Client: The target is a cupin domain-containing protein from Bacteroidota.

Target sequence: MNIAKEITFNVDKPFVLPIRKTETVHIFALGLLKEQIFAKHKTQIPALLVVLQGSILFRINSEEIRLAALDTYQIPIDTEHDVTGLDEENIFMITKEKA

Starting binder sequence: MSADERRARAIIARLVKELPSKAERRELAEALGSVTVPVAKRLLRELRASPKRDRPSTKAVIDVVEMRLATAD

Predicted structure:
Amino acid sequence: MNIAKEITFNVDKPFVLPIRKTETVHIFALGLLKEQIFAKHKTQIPALLVVLQGSILFRINSEEIRLAALDTYQIPIDTEHDVTGLDEENIFMITKEKA
Amino acid sequence: MSADERRARAIIARLVKELPSKAERRELAEALGSVTVPVAKRLLRELRASPKRDRPSTKAVIDVVEMRLATAD
């Protein structure tokens, strides 16, 4: 599987590409056009965000953090965050793993 | 019914009437972030069972609920 080839960017909504889901692991990629938002939410499972293509604005705890391709961010549990696409076509991967 | 579920249902009821804007879709997505997975699954079943499920407004709402479930814990 090639993540970039499997993602279809859509002006109406973000695109979610499932990669792996088990009882303890959930891995998916998100495709965002420029200014598209993965809406504010929080999780009860620690998550690792990895930027695969483009760049994103990551907002957490009243901070805004720009992440470019190959940057990573460890998302803490129970903490609201959102993601905005900054380049024309952006892809990031989320890995959630239960301890 | 939790307060979070009540709020999400109120937003859905409003948004199925007319095609929601990008801001309105984001409002729903954020509200759905506070509801549990079982609640989101129930909401999706109800939307898909609606006789109005093929309206563009309802399809847009379904898309937001599906996104919540696809990215869930």

Consultant: The structures and binding effects discussed here may be plausible, but all are computed, not measured.

Client: What happens in the first trial, with R25H, R26K and M67A in the binder?

Consultant: Predicted binding is far weaker, and no reliable pose emerges. In the starting design, our reference, R25 and R26 on helix 2 respectively hydrogen-bond to the target's D12 backbone and rest against its I37. On helix 4, M67 covers the target's P14, V16, L30 and F38. Alanine would leave that hydrophobic patch poorly filled, though any of the three mutations could contribute.

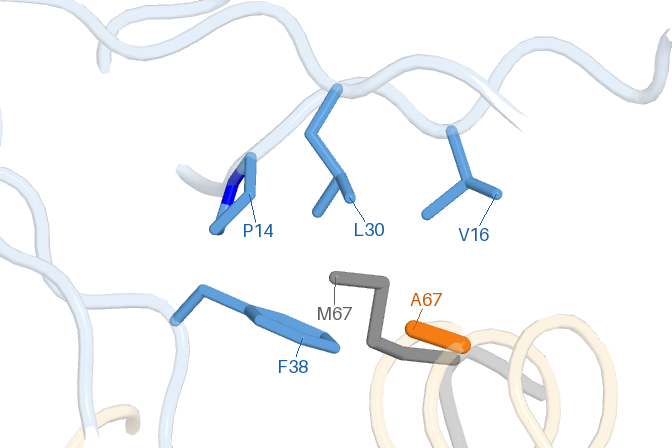
M67A beside target P14, V16, L30 and F38, with the old side chain gray, the new one orange and target residues blue. Here and below, any dashes link polar atoms that lie close in one sampled model; the description keeps to bonds found in a majority of the models.

Client: What about K22Y and E30M, both on helix 2?

Consultant: The modelled interaction gets weaker. K22 only grazes the target's V11, while tyrosine lies against its Q36 and hydrogen-bonds to its I37 backbone. Methionine keeps glutamate's contact with target K40 but removes a negative charge beside that lysine, a possible cost that this pair cannot isolate.

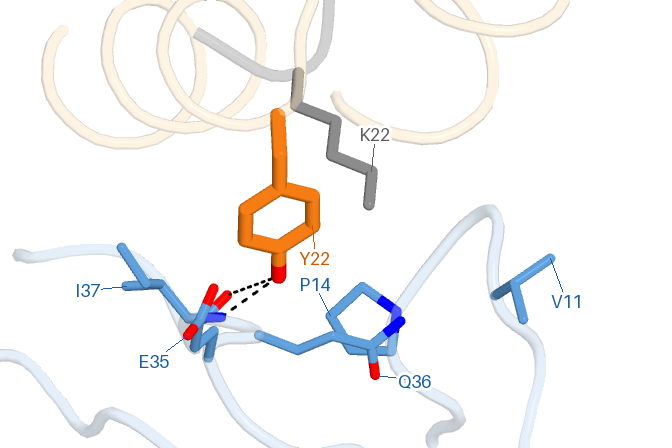
K22Y near target V11, Q36 and I37.

Client: And R25Q, R26K and T71Q together?

Consultant: That design is far inferior by the score and has no dependable placement. Besides replacing both arginines, it alters T71 on helix 4, which nestles against the target's V16, F28 and F38. Glutamine's polar amide may suit that greasy surface poorly.

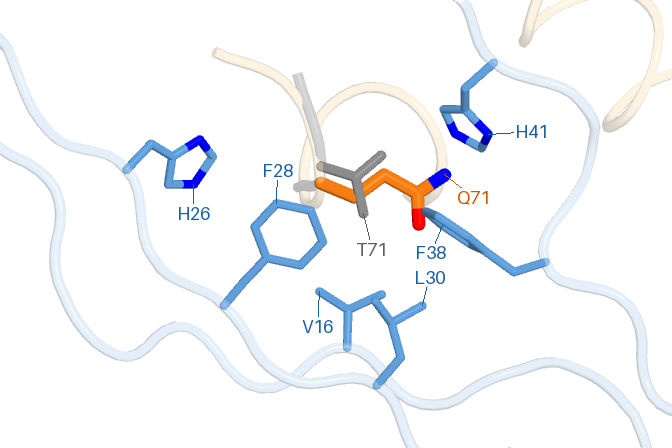
T71Q among target V16, F28, F38 and H41.

Client: What does T71Y do alone?

Consultant: It makes predicted binding weaker. Tyrosine keeps the target's F28 and F38 and the backbone hydrogen bond to its K96, but trades V16 for H41. The ring may not make up for the lost contact in this setting.

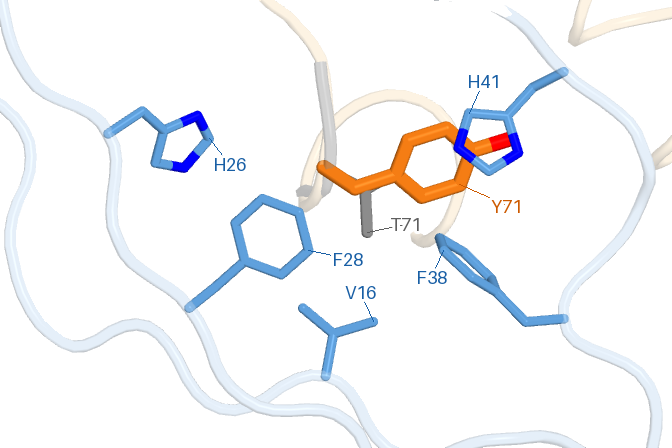
T71Y with target V16, F28, F38 and H41.

Client: How do A29N, D63W and A72Q fare?

Consultant: The modelled interaction gets much weaker, leaving the pose uncertain. In the reference, A29 skims the target's A39, the backbone of A72 in the tail bonds to its H26, and D63 on helix 4 forms a salt bridge with its K13. Tryptophan cannot supply that charge pairing, which may be part of the loss.

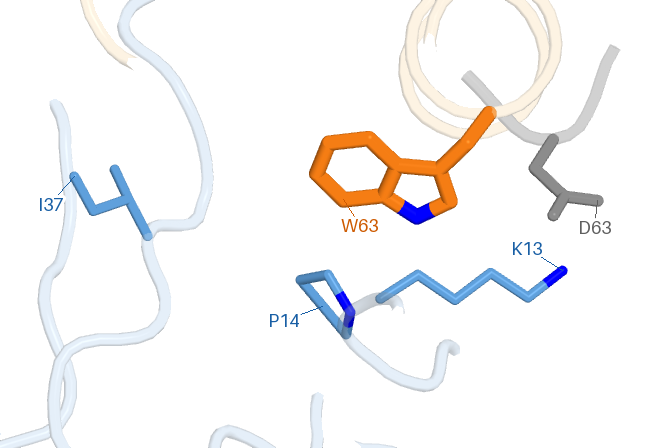
D63W near target K13, P14 and I37.

Client: Suppose the binder takes E30Y, T71M and A72F?

Consultant: Predicted binding is again far weaker, with no trustworthy complex. All three side chains grow, at positions facing the target's K40, F28 and H26 respectively. Crowding is conceivable, but there are no new contacts to check it against.

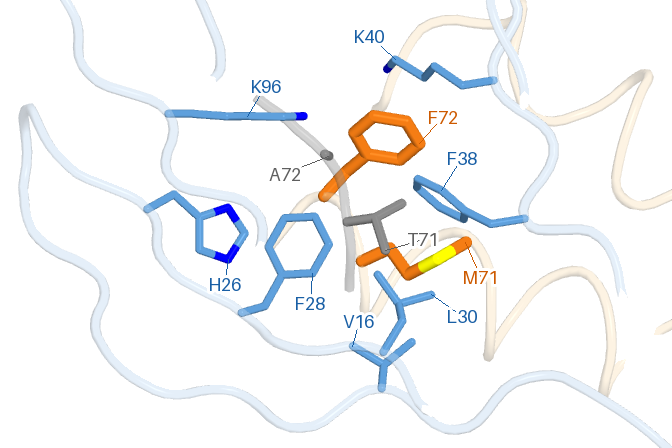
T71M and A72F near target V16, H26, F28, F38 and K96.

Client: What comes of M67F?

Consultant: The modelled interaction gets stronger, and this design becomes the reference. Phenylalanine meets the same target residues as methionine: P14, V16, L30 and F38. Its broad, rigid ring probably fills the hydrophobic patch more snugly, with less flexibility to give up on binding.

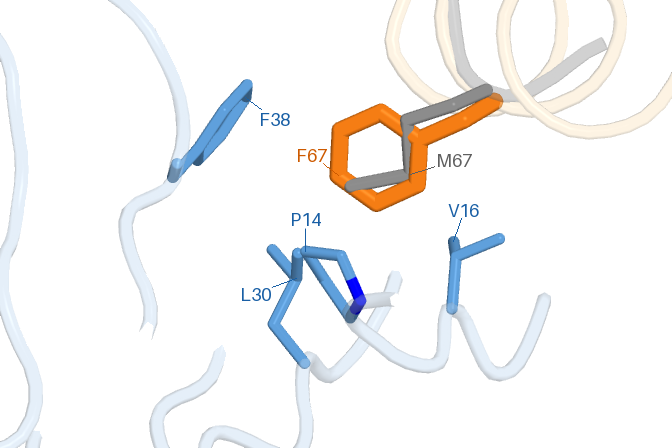
M67F against target P14, V16, L30 and F38.

Client: On that background, what about E30Y, T71V and D73Q?

Consultant: They are far inferior by the score, and the binder cannot be placed with confidence. Its terminal D73 normally hydrogen-bonds to the target's T43 and Q44 backbone, rests on T43 and I45, and forms a salt bridge with K96. Neutral glutamine could disrupt that network, although the other two mutations may matter too.

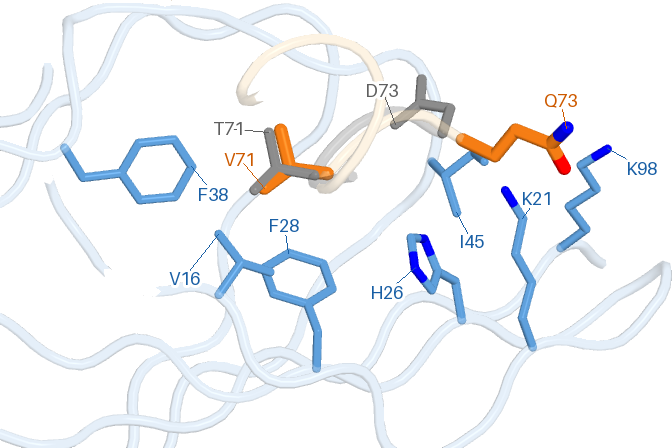
T71V and D73Q near target V16, F28, F38 and I45.

Client: And E30W, D63N and D73E?

Consultant: Predicted binding is much weaker, without a credible pose. The binder gains bulk beside the target's K40, loses the charge paired with its K13, and lengthens the acid paired with its K96. These effects cannot be separated here.

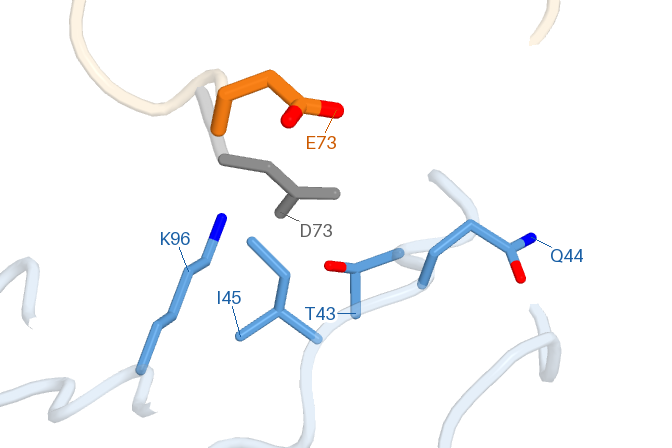
D73E near target T43, Q44, I45 and K96.

Client: How does T71Y behave with F67 in place?

Consultant: The result is inferior by the score. Tyrosine again swaps target V16 for H41. Two hydrogen bonds also disappear, from binder R25 to the target's D12 backbone and from the binder's A70 backbone to target H26, suggesting that the ring shifts how the binder sits.

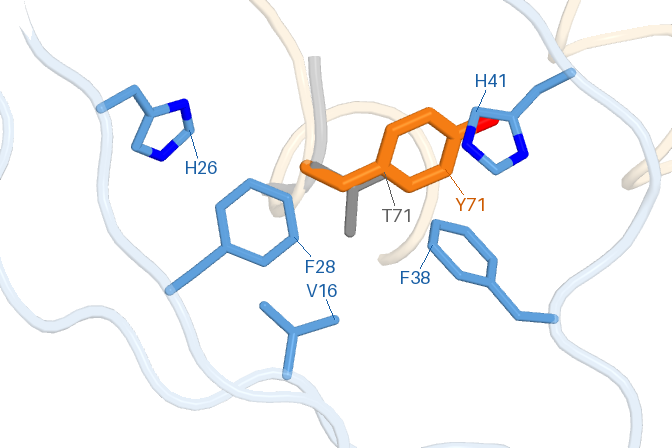
T71Y beside target V16, H26, F28, F38 and H41.

Client: What does A72G do in the tail?

Consultant: Predicted binding is essentially unchanged, so the reference keeps alanine. The hydrogen bond to target H26 comes from the backbone, and glycine makes it too. The methyl group seems to add little.

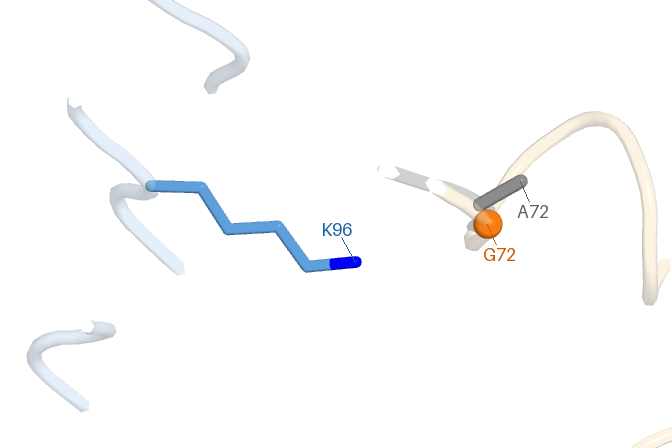
A72G near target K96.

Client: What about E30H?

Consultant: The modelled interaction gets weaker. In this reference E30 only brushes the target's A39 and K40, whereas histidine presses against K40. Closer contact apparently brings no benefit, perhaps because a mostly neutral ring is a poorer neighbour for lysine than an acid is.

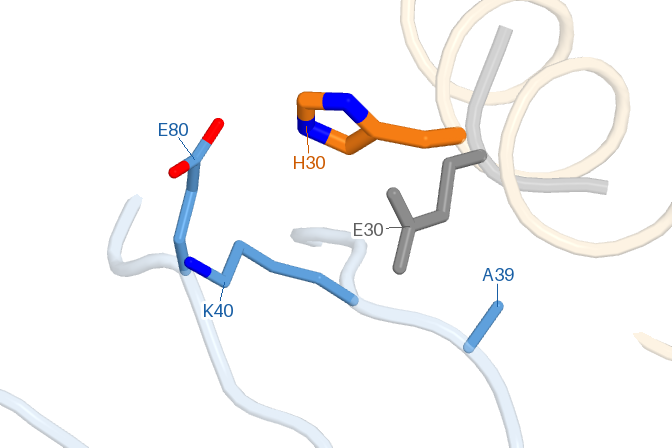
E30H beside target A39, K40 and E80.

Client: Next, K22L, A70K and A72N?

Consultant: By the score, these are far inferior. Leucine grazes target D12 instead of V11, and asparagine keeps the backbone bond to target H26. K70 still touches target V16 but loses alanine's bond to H26. Binder R25 also releases the target's D12, and D73 no longer rests on its T43. A long, charged side chain at 70 may unsettle the end of helix 4, though it is not tested alone.

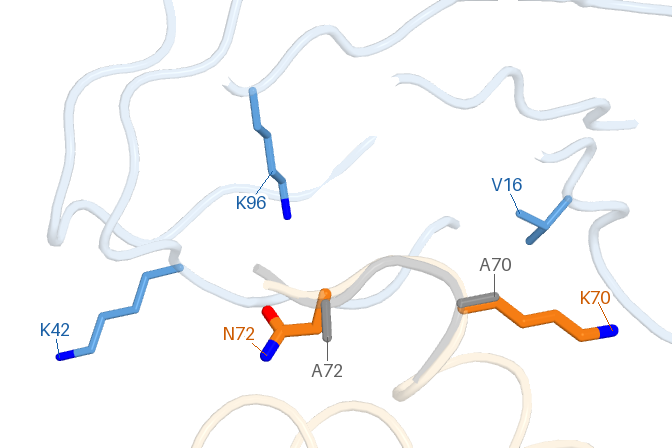
A70K and A72N near target V16, K42 and K96.

Client: What happens with R26L, E30T and T71Y?

Consultant: Predicted binding is stronger, and all three enter the reference. Leucine keeps target I37, adds A39 and removes a positive charge close to the target's R59. T30 stays in light contact with target A39 and K40. Y71 again reaches target F28, F38 and H41, while binder A70 loses its H26 bond and D73 stops resting on T43. Since T71Y alone is unfavorable, the helix 2 mutations appear to offset or accommodate it, possibly by relieving charge repulsion.

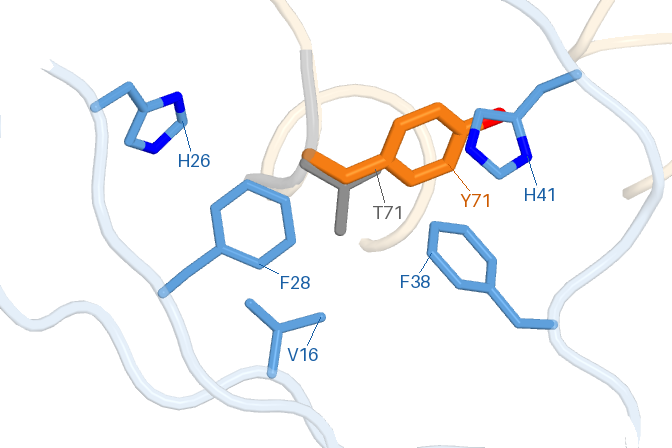
T71Y among target V16, F28, F38 and H41.

Client: And A29E with V37A?

Consultant: The pair is superior by the score and is carried forward. E29 lightly touches the target's K13 and K40 as well as A39, so its charge may complement those lysines. Binder position 37, on helix 3, has no lasting target contact either way. Elsewhere, binder G33 gains a backbone hydrogen bond with target K42, and F67 loses touch with target L30. Neither mutation can take sole credit.

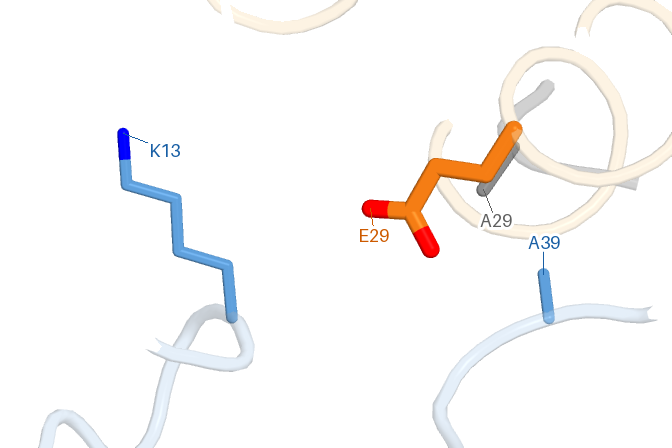
A29E near target K13 and A39.

Client: What does L15Q on helix 1 do?

Consultant: The modelled interaction gets stronger, making this the new reference. Neither side chain steadily touches the target. Binder A70 regains its bond to target H26 and D73 settles back on target T43, while the G33 bond goes. The effect is presumably indirect, and the contacts do not reveal its cause.

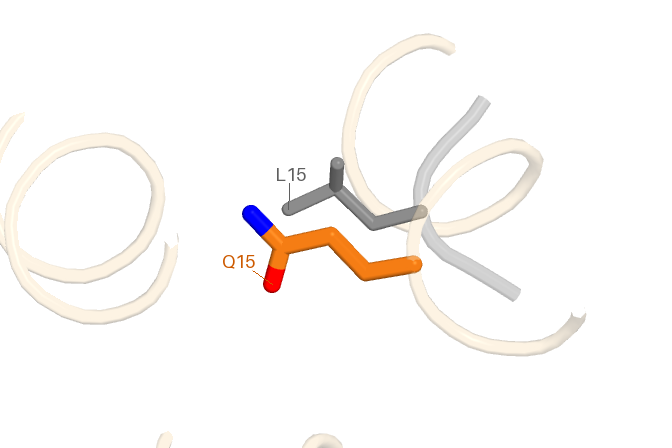
L15Q, with no target residue close enough to be drawn.

Client: How about L26Y?

Consultant: Predicted binding is weaker. Leucine here touches target I37; tyrosine adds A39, and the G33 bond returns. However, binder K22 loses a hydrogen bond to the target's V11 backbone, and the restored A70 and D73 contacts vanish. The larger ring may nudge the binder out of position.

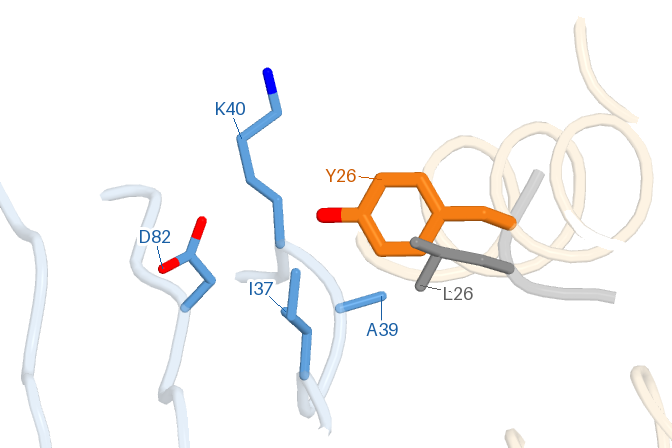
L26Y near target I37, A39 and K40.

Client: And D73E by itself?

Consultant: It is inferior by the score. Glutamate gives up aspartate's contacts with target T43, Q44, I45 and K96, forming a salt bridge with target K21 instead. Binder A72 gains a backbone bond to K96 and L26 reaches target A39, but A70 loses its H26 bond. With the charge unchanged, the extra methylene seems to spoil the fit.

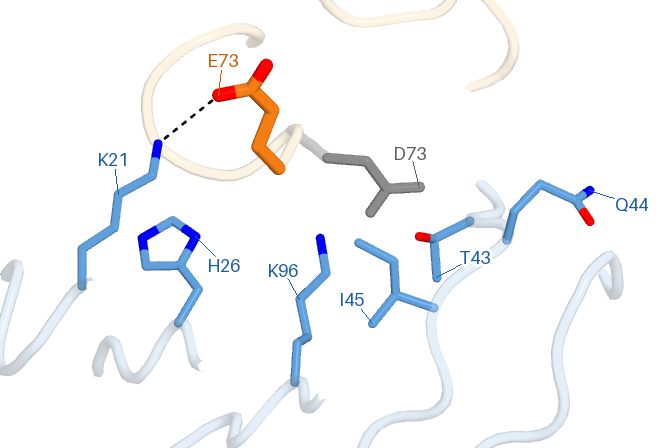
D73E with target K21, T43, Q44, I45 and K96.

Client: What about S34R on helix 2?

Consultant: The modelled interaction stays about the same, and the reference keeps serine. S34 hardly reaches the target's E80, whereas arginine forms a salt bridge with it, and binder L26 adds target A39. The new positive charge also lies near target K40, so attraction and repulsion may cancel.

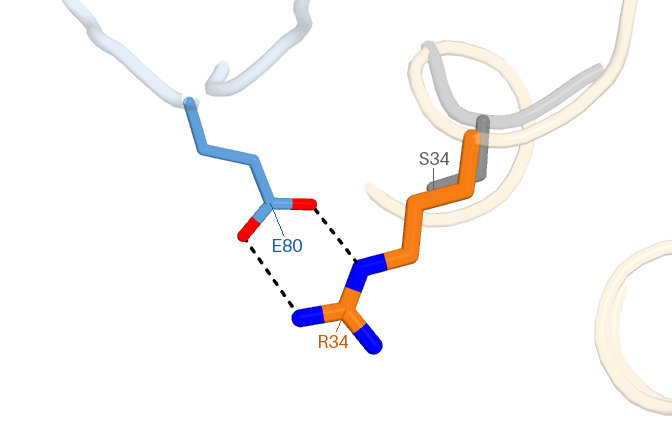
S34R beside target E80.

Client: Which design comes out best overall?

Consultant: The one carrying L15Q, R26L, A29E, E30T, V37A, M67F and T71Y. Its predicted binding is far stronger than the starting design's, and its interface is modelled with confidence.

Final binder sequence: MSADERRARAIIARQVKELPSKAERLELETALGSVTAPVAKRLLRELRASPKRDRPSTKAVIDVVEFRLAYAD

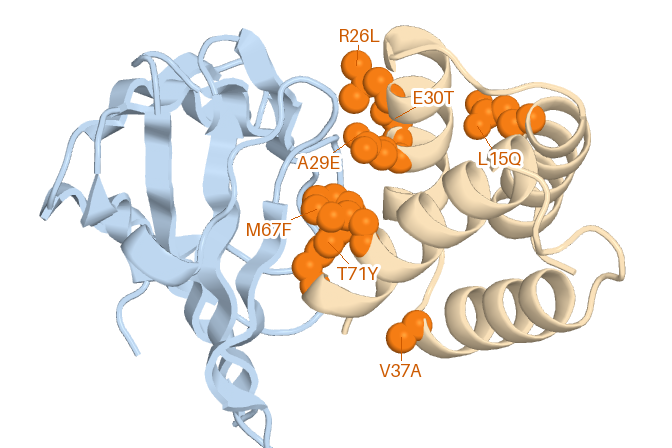
The whole final complex, with the target pale blue, the binder pale orange and side chains that differ from the start as orange spheres.

Client: So what does this target want from a binder?

Consultant: The predictions favor a hydrophobic centre on helix 4, with phenylalanine at 67 against the target's P14, V16, L30 and F38, and a small alanine at 70 over its V16. Tyrosine at 71 meets target F28, F38 and H41, but is favored only in the trial that also brings L26 and T30. Around this centre, they favor keeping D63 opposite target K13, the backbone bonds to target H26 and K96, and especially the short acid D73 at the target's T43 to I45 loop.

On helix 2, the preferred combination has K22 bonding to the target's V11 backbone, R25 against its K13, a medium-sized hydrophobic L26 on its I37, and a compact T30 by its K40, with acidic E29 nearby. Glutamine at 15 helps from outside the interface.

The predictions argue against tyrosine at 26, histidine at 30 and a longer acid at 73, and, less directly, against shrinking 67 or enlarging 70. They also discourage adding a contact at the expense of established ones, or a salt bridge that brings like charges together, as neither pays off here.